Interviewer: The target is an SMI1/KNR4 family protein from Streptomycetaceae: MLATDDSHQATDALVDLTPIPSDLTTLYWVISEASLADVDNGYFIHSPATVAEHFREYGPAPIDDESVALVFASDGGGHLFAIGDSGQVRKSTTASWFDDFEVAASSLQEFLEQLGRRIANQP

The starting nanobody, numbered sequentially along its chain, is: EVQLVESGGGVVQPGGSLRLSCAASGFTSSIKGMYWYRQAAGIERELIASISSGGYTSYVDSVKGRFTISRDNSENTMYLQMNSLRAEDTGLYYCTARRRPPLRARPRGNYLYWGQGTLVTVSS

How does it sit?

Designer: All structures and outcomes here are predictions, not measurements. The binder's framework L47 lies against target T18, P19, F55 and P60 and shares a backbone hydrogen bond with L17. Binder E44 forms a salt bridge with target R56, as binder K32 and R100 do with target D64. CDR2 follows the target's acidic loop, and CDR3 reaches target F98.

Interviewer: In the first round, how would you describe the impact of S52->T?

Designer: Strongly negative, most likely. Binder S52 grazes target D64, E66 and S67, and with threonine no reliable pose emerges. Its extra methyl may crowd that loop.

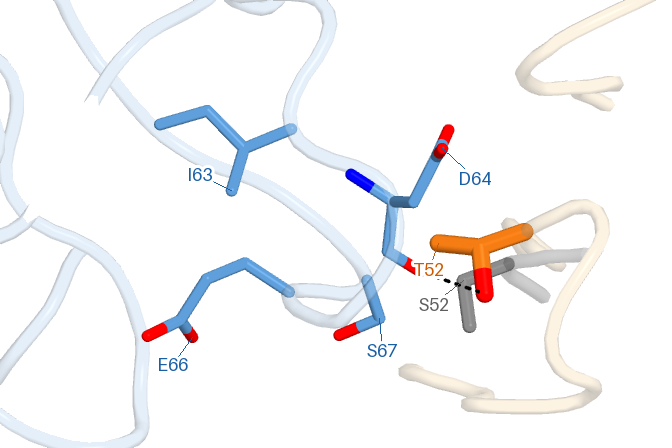
S52->T beside target D64, E66 and S67, with the old side chain gray, the new orange and target residues blue. Here and below, any dashes link polar atoms that lie close in one sampled model; a bond that most other predictions lack is treated as absent in the text.

Interviewer: Does S53->R leave binding unchanged?

Designer: No, predicted binding goes up, making this the running best. Serine brushes target D64, while arginine finds no lasting partner, so contacts don't explain the gain. Positive charge may suit the acidic surroundings.

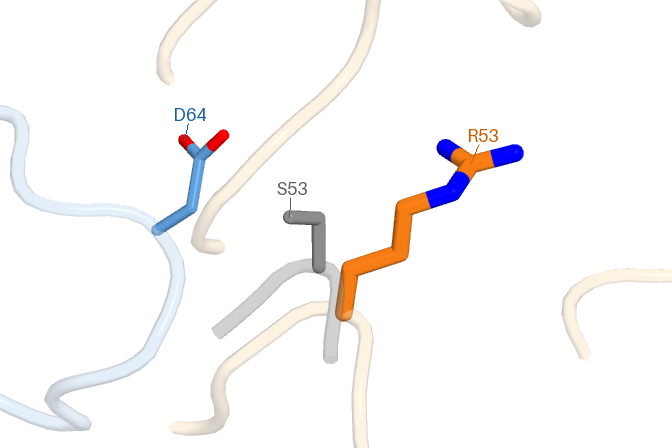
S53->R near target D64.

Interviewer: How do K32->S and Y59->E affect the bound state?

Designer: It is greatly destabilised in the model, with no dependable placement. Binder K32 can no longer bridge to target D64, and binder Y59, which skims target P19, turns acidic. Both shifts in charge could hurt against an acidic surface.

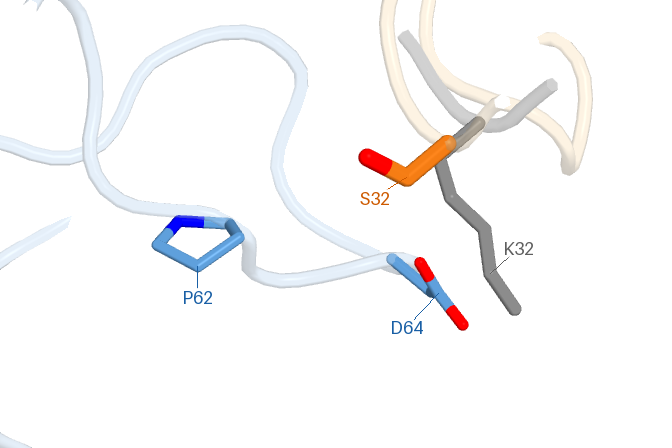
K32->S with target P62 and D64.

Interviewer: What is the impact of S52->T now that the binder carries R53?

Designer: Very negative, most likely. Serine's light contacts with target D64, E66 and S67 again give way to an uncertain pose.

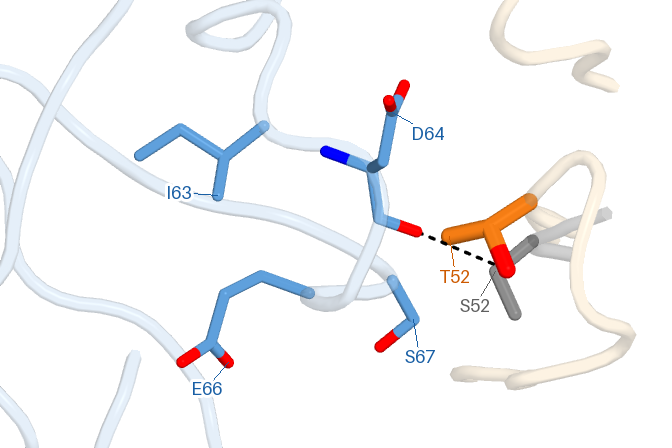
S52->T among target I63, D64, E66 and S67.

Interviewer: Do T57->G and S58->N leave binding unchanged?

Designer: No, expected binding falls sharply. Binder T57 only brushes target S67, but binder S58 rests against target P19 and hydrogen-bonds to S67 and D85. The variant has no convincing pose. Glycine may loosen the strand, or asparagine may overshoot serine's partners.

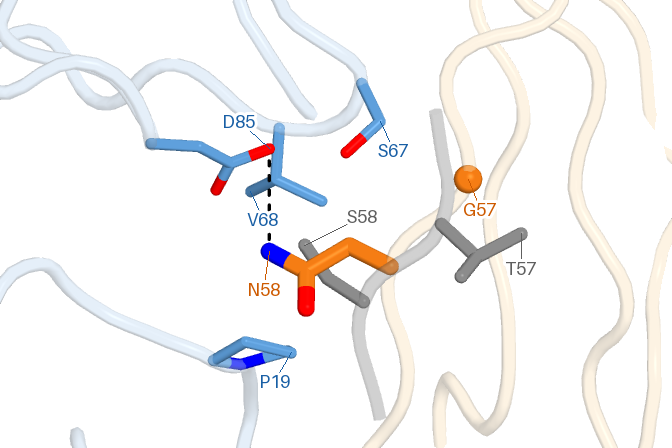
T57->G and S58->N with target P19, S67 and D85.

Interviewer: What do G109->W and N110->H do to the bound state?

Designer: It is predicted to be severely destabilised. Binder G109 grazes target F98, while binder N110 leans on that ring and hydrogen-bonds to target Y58's backbone. The bulkier pair cannot be placed reliably, perhaps through crowding.

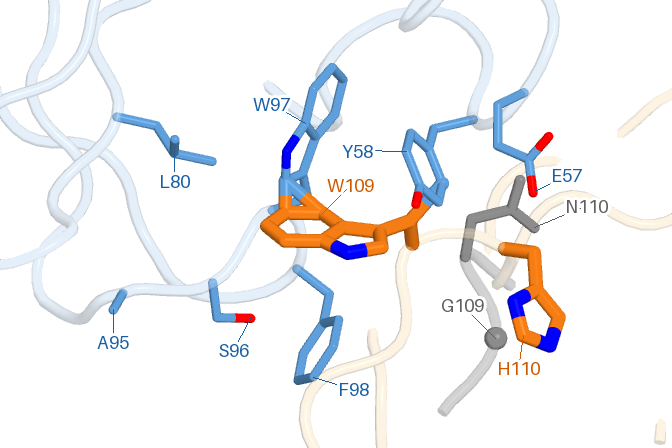
G109->W and N110->H near target Y58 and F98.

Interviewer: How would you describe the impact of R98->I with G109->Y?

Designer: Positive, most likely, and both enter the running best. Binder R98 hydrogen-bonds to the backbone of target Y58 and P60, whereas isoleucine nestles among target P60, P62 and F98, a plausible hydrophobic fit. Binder 109 still only skims target F98. Binder K32 shifts toward target P62, D99 and D100, while binder S58 lets go of target P19 and S67. This round alone cannot apportion credit.

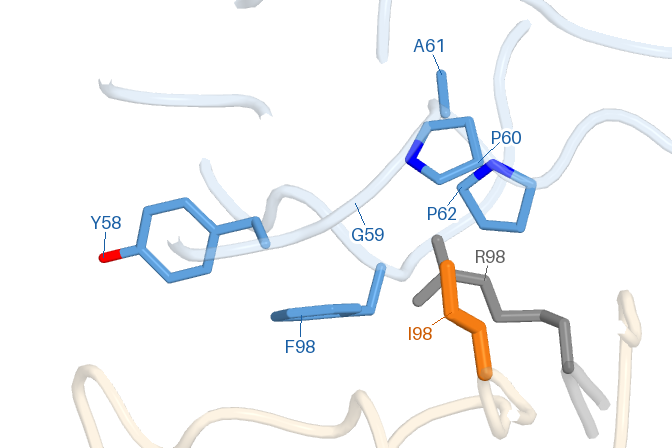
R98->I among target P60, P62 and F98.

Interviewer: Is binding unchanged by N110->S and Y111->S?

Designer: No, modelled binding drops steeply. Binder 110 loses its hydrogen bond to target E57's backbone and its close fit against Y58, and binder 111 leaves target F98. The serines are probably too short.

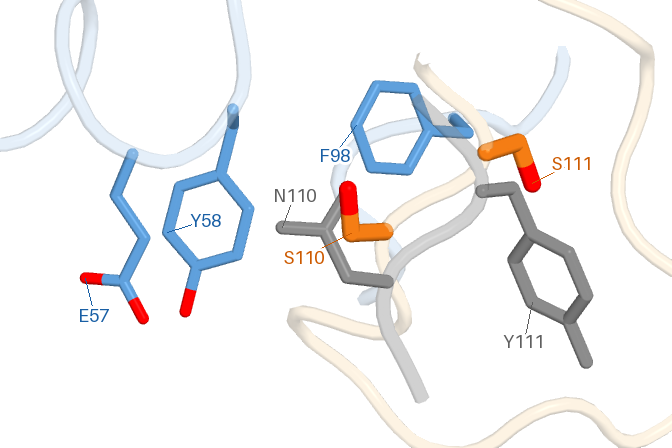
N110->S and Y111->S with target E57, Y58 and F98.

Interviewer: How does the bound state respond to Y111->F and L112->K?

Designer: It is greatly destabilised in the prediction. Phenylalanine keeps tyrosine's contact with target F98, but lysine only grazes target Y58, where leucine sits snugly. Framework packing against target L17, F55 and R56 also diminishes. Losing the hydrophobic leucine is a plausible cause, though it isn't isolated.

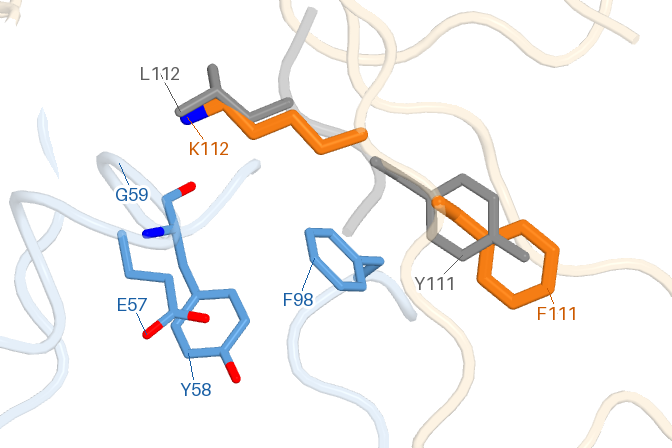
Y111->F and L112->K beside target Y58 and F98.

Interviewer: What impact does Y56->K have?

Designer: Negative, most likely. Tyrosine lies across target D65 and S67. Lysine keeps the latter and gains a salt bridge to target E66, but binder S52 and R53 slip from target D64. The ring may seat CDR2 better than another charge does.

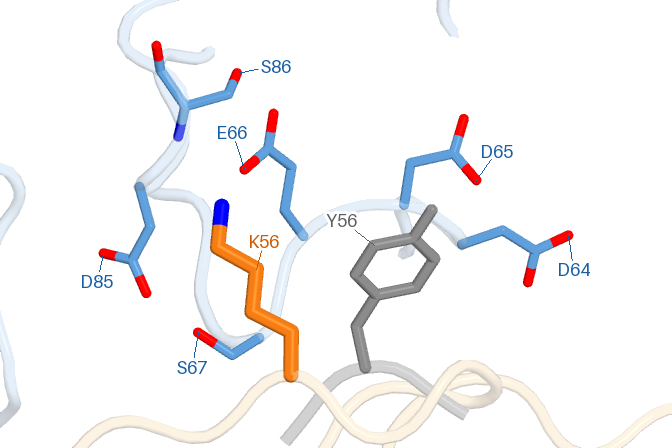
Y56->K with target D65, E66 and S67.

Interviewer: Do R53->Y and Y111->H leave binding unchanged?

Designer: No, computed binding goes far down. Histidine retains target F98 and adds a hydrogen bond to target Y58's backbone. However, tyrosine scarcely reaches target D64, arginine's partner, and binder S52 and G54 lose their hold there too. That disruption may outweigh the new contacts.

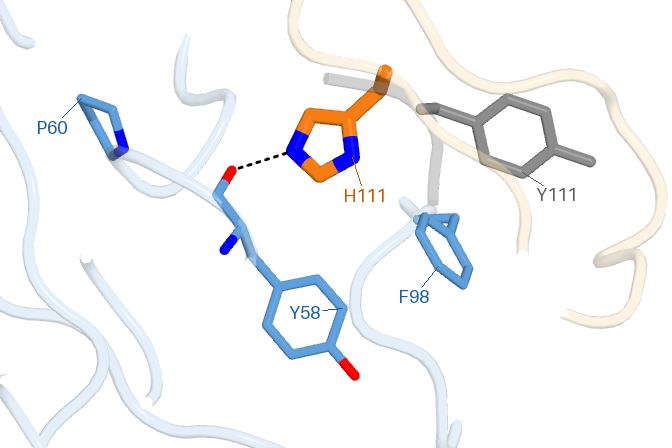
Y111->H near target Y58, P60 and F98.

Interviewer: How would you characterise the bound state after S50->A and Y109->G?

Designer: It is predicted to be stabilised, and this becomes the running best. Binder 50 trades a hydrogen bond to target S67's backbone for close packing, and binder S58 regains its bond to that residue. Binder 109 merely brushes target F98 either way, suggesting the tyrosine is dispensable.

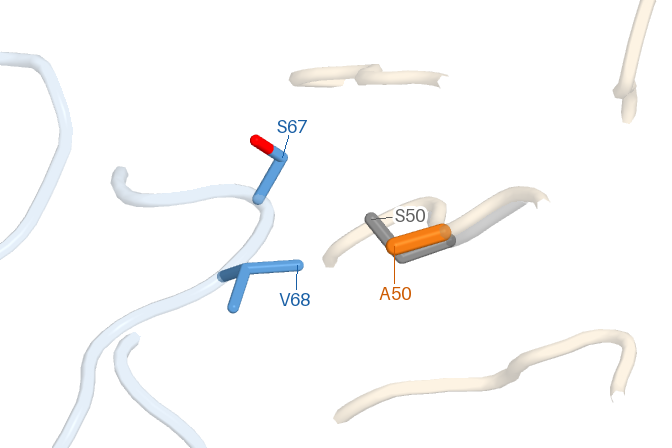
S50->A beside target S67 and V68.

Interviewer: And the impact of S52->A with N110->S?

Designer: Negative, most likely. Alanine lacks the hydroxyl with which binder S52 now bonds to target D64's backbone. Binder 110 loses target E57, Y58 and F98. Either loss could be responsible.

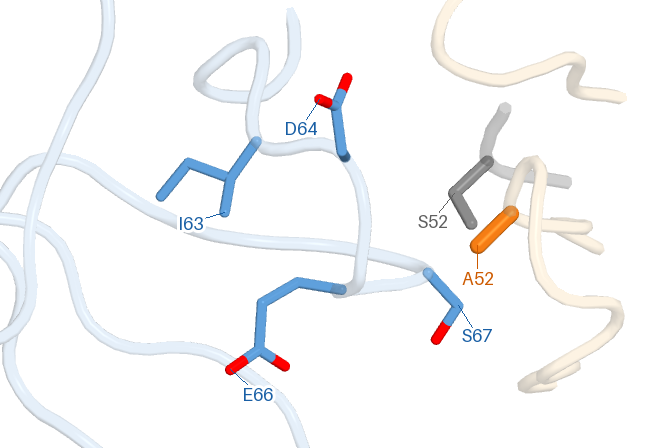
S52->A near target D64, E66 and S67.

Interviewer: Does R100->Y leave binding unchanged?

Designer: No, predicted binding goes down. Arginine's salt bridge to target D100 gives way to a hydrogen bond with target D64, and binder K32 loses its own bridge to target D100. Charge pairing appears valuable here.

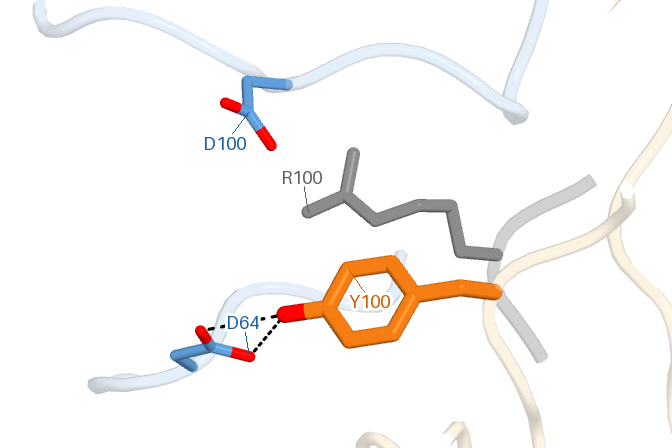
R100->Y with target D64 and D100.

Interviewer: How do Y56->K and N110->M affect the bound state?

Designer: It is heavily destabilised in the model. Lysine only skims target D65 and S67, where tyrosine rests, and methionine keeps none of asparagine's contacts with target E57, Y58 and F98. Binder S52 and G54 also lose their bonds to target D64, so both loops seem loosened.

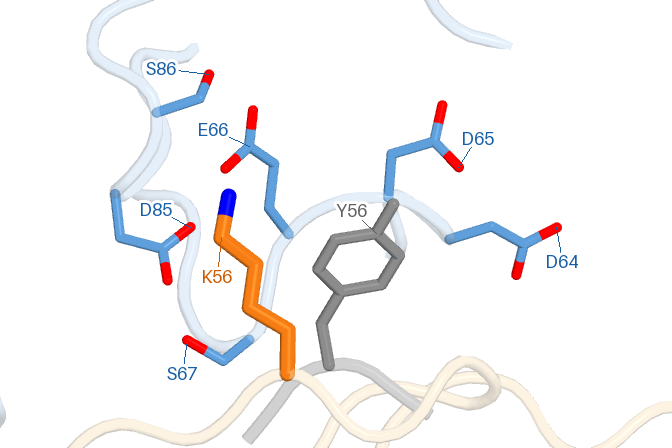
Y56->K among target D65, E66, S67 and D85.

Interviewer: How would you describe the impact of S52->K and G54->Y?

Designer: Strongly negative, most likely. Both original residues hydrogen-bond to target D64's backbone, and the variant finds no trustworthy pose. Such a close approach probably leaves no room for large side chains.

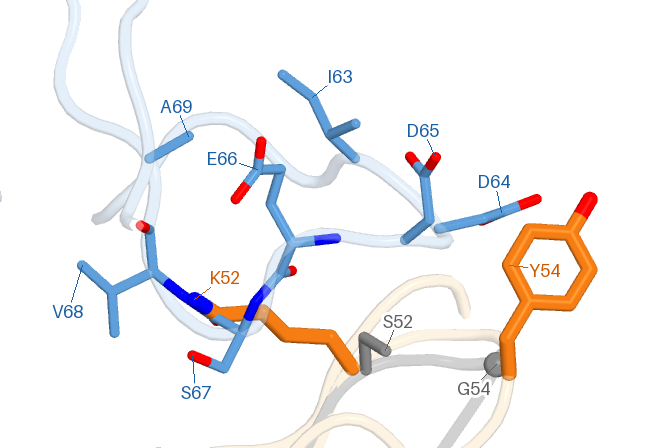
S52->K and G54->Y, laid onto the earlier design's pose, beside target D64, D65 and E66.

Interviewer: Is binding unchanged with S52->T and S58->N?

Designer: No, expected binding falls sharply. The serines hydrogen-bond to target D64 and S67 respectively, and replacing them leaves the pose uncertain. Threonine alone could account for it, given the earlier rounds.

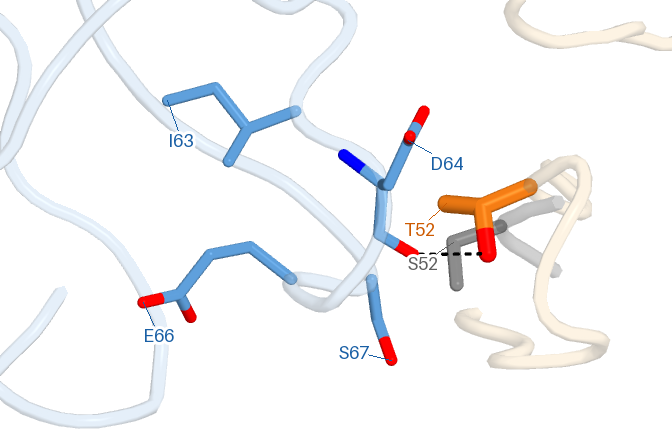
S52->T with target I63, D64 and S67.

Interviewer: Which design is best overall?

Designer: The one carrying S50->A, S53->R and R98->I, with binder 109 back to glycine. It has a confidently modelled interface and is predicted to bind far better than the start: EVQLVESGGGVVQPGGSLRLSCAASGFTSSIKGMYWYRQAAGIERELIAAISRGGYTSYVDSVKGRFTISRDNSENTMYLQMNSLRAEDTGLYYCTAIRRPPLRARPRGNYLYWGQGTLVTVSS

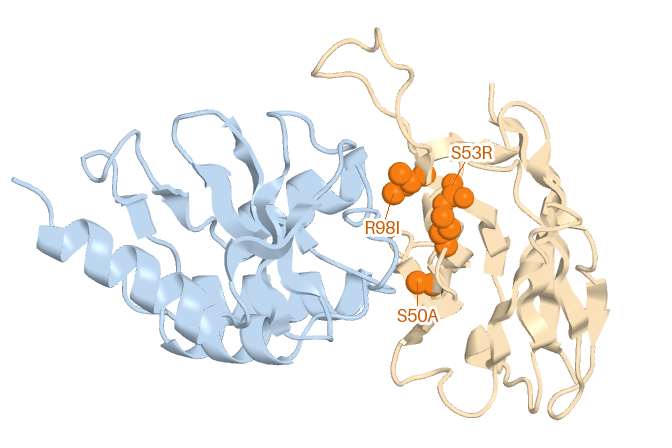
The whole final complex, with the target pale blue, the binder pale orange and side chains that differ from the start as orange spheres.

Interviewer: What does this target want from a binder?

Designer: The predictions favor a hydrophobic side chain at binder 98, against target P60, P62 and F98, with binder N110, Y111 and L112 covering target Y58 and F98. Along the acidic loop, they favor a binder with small A50, S52, G54 and S58, aromatic Y56 and positive R53. Binder K32 and R100 pair with target D100, while the unedited framework E44 and L47 hold the patch around target L17.

They disfavor enlarging binder S52, even by a methyl, putting lysine at binder 56, or removing those positive charges. Every variant replacing binder N110 or S58 also fares worse, though always alongside another edit.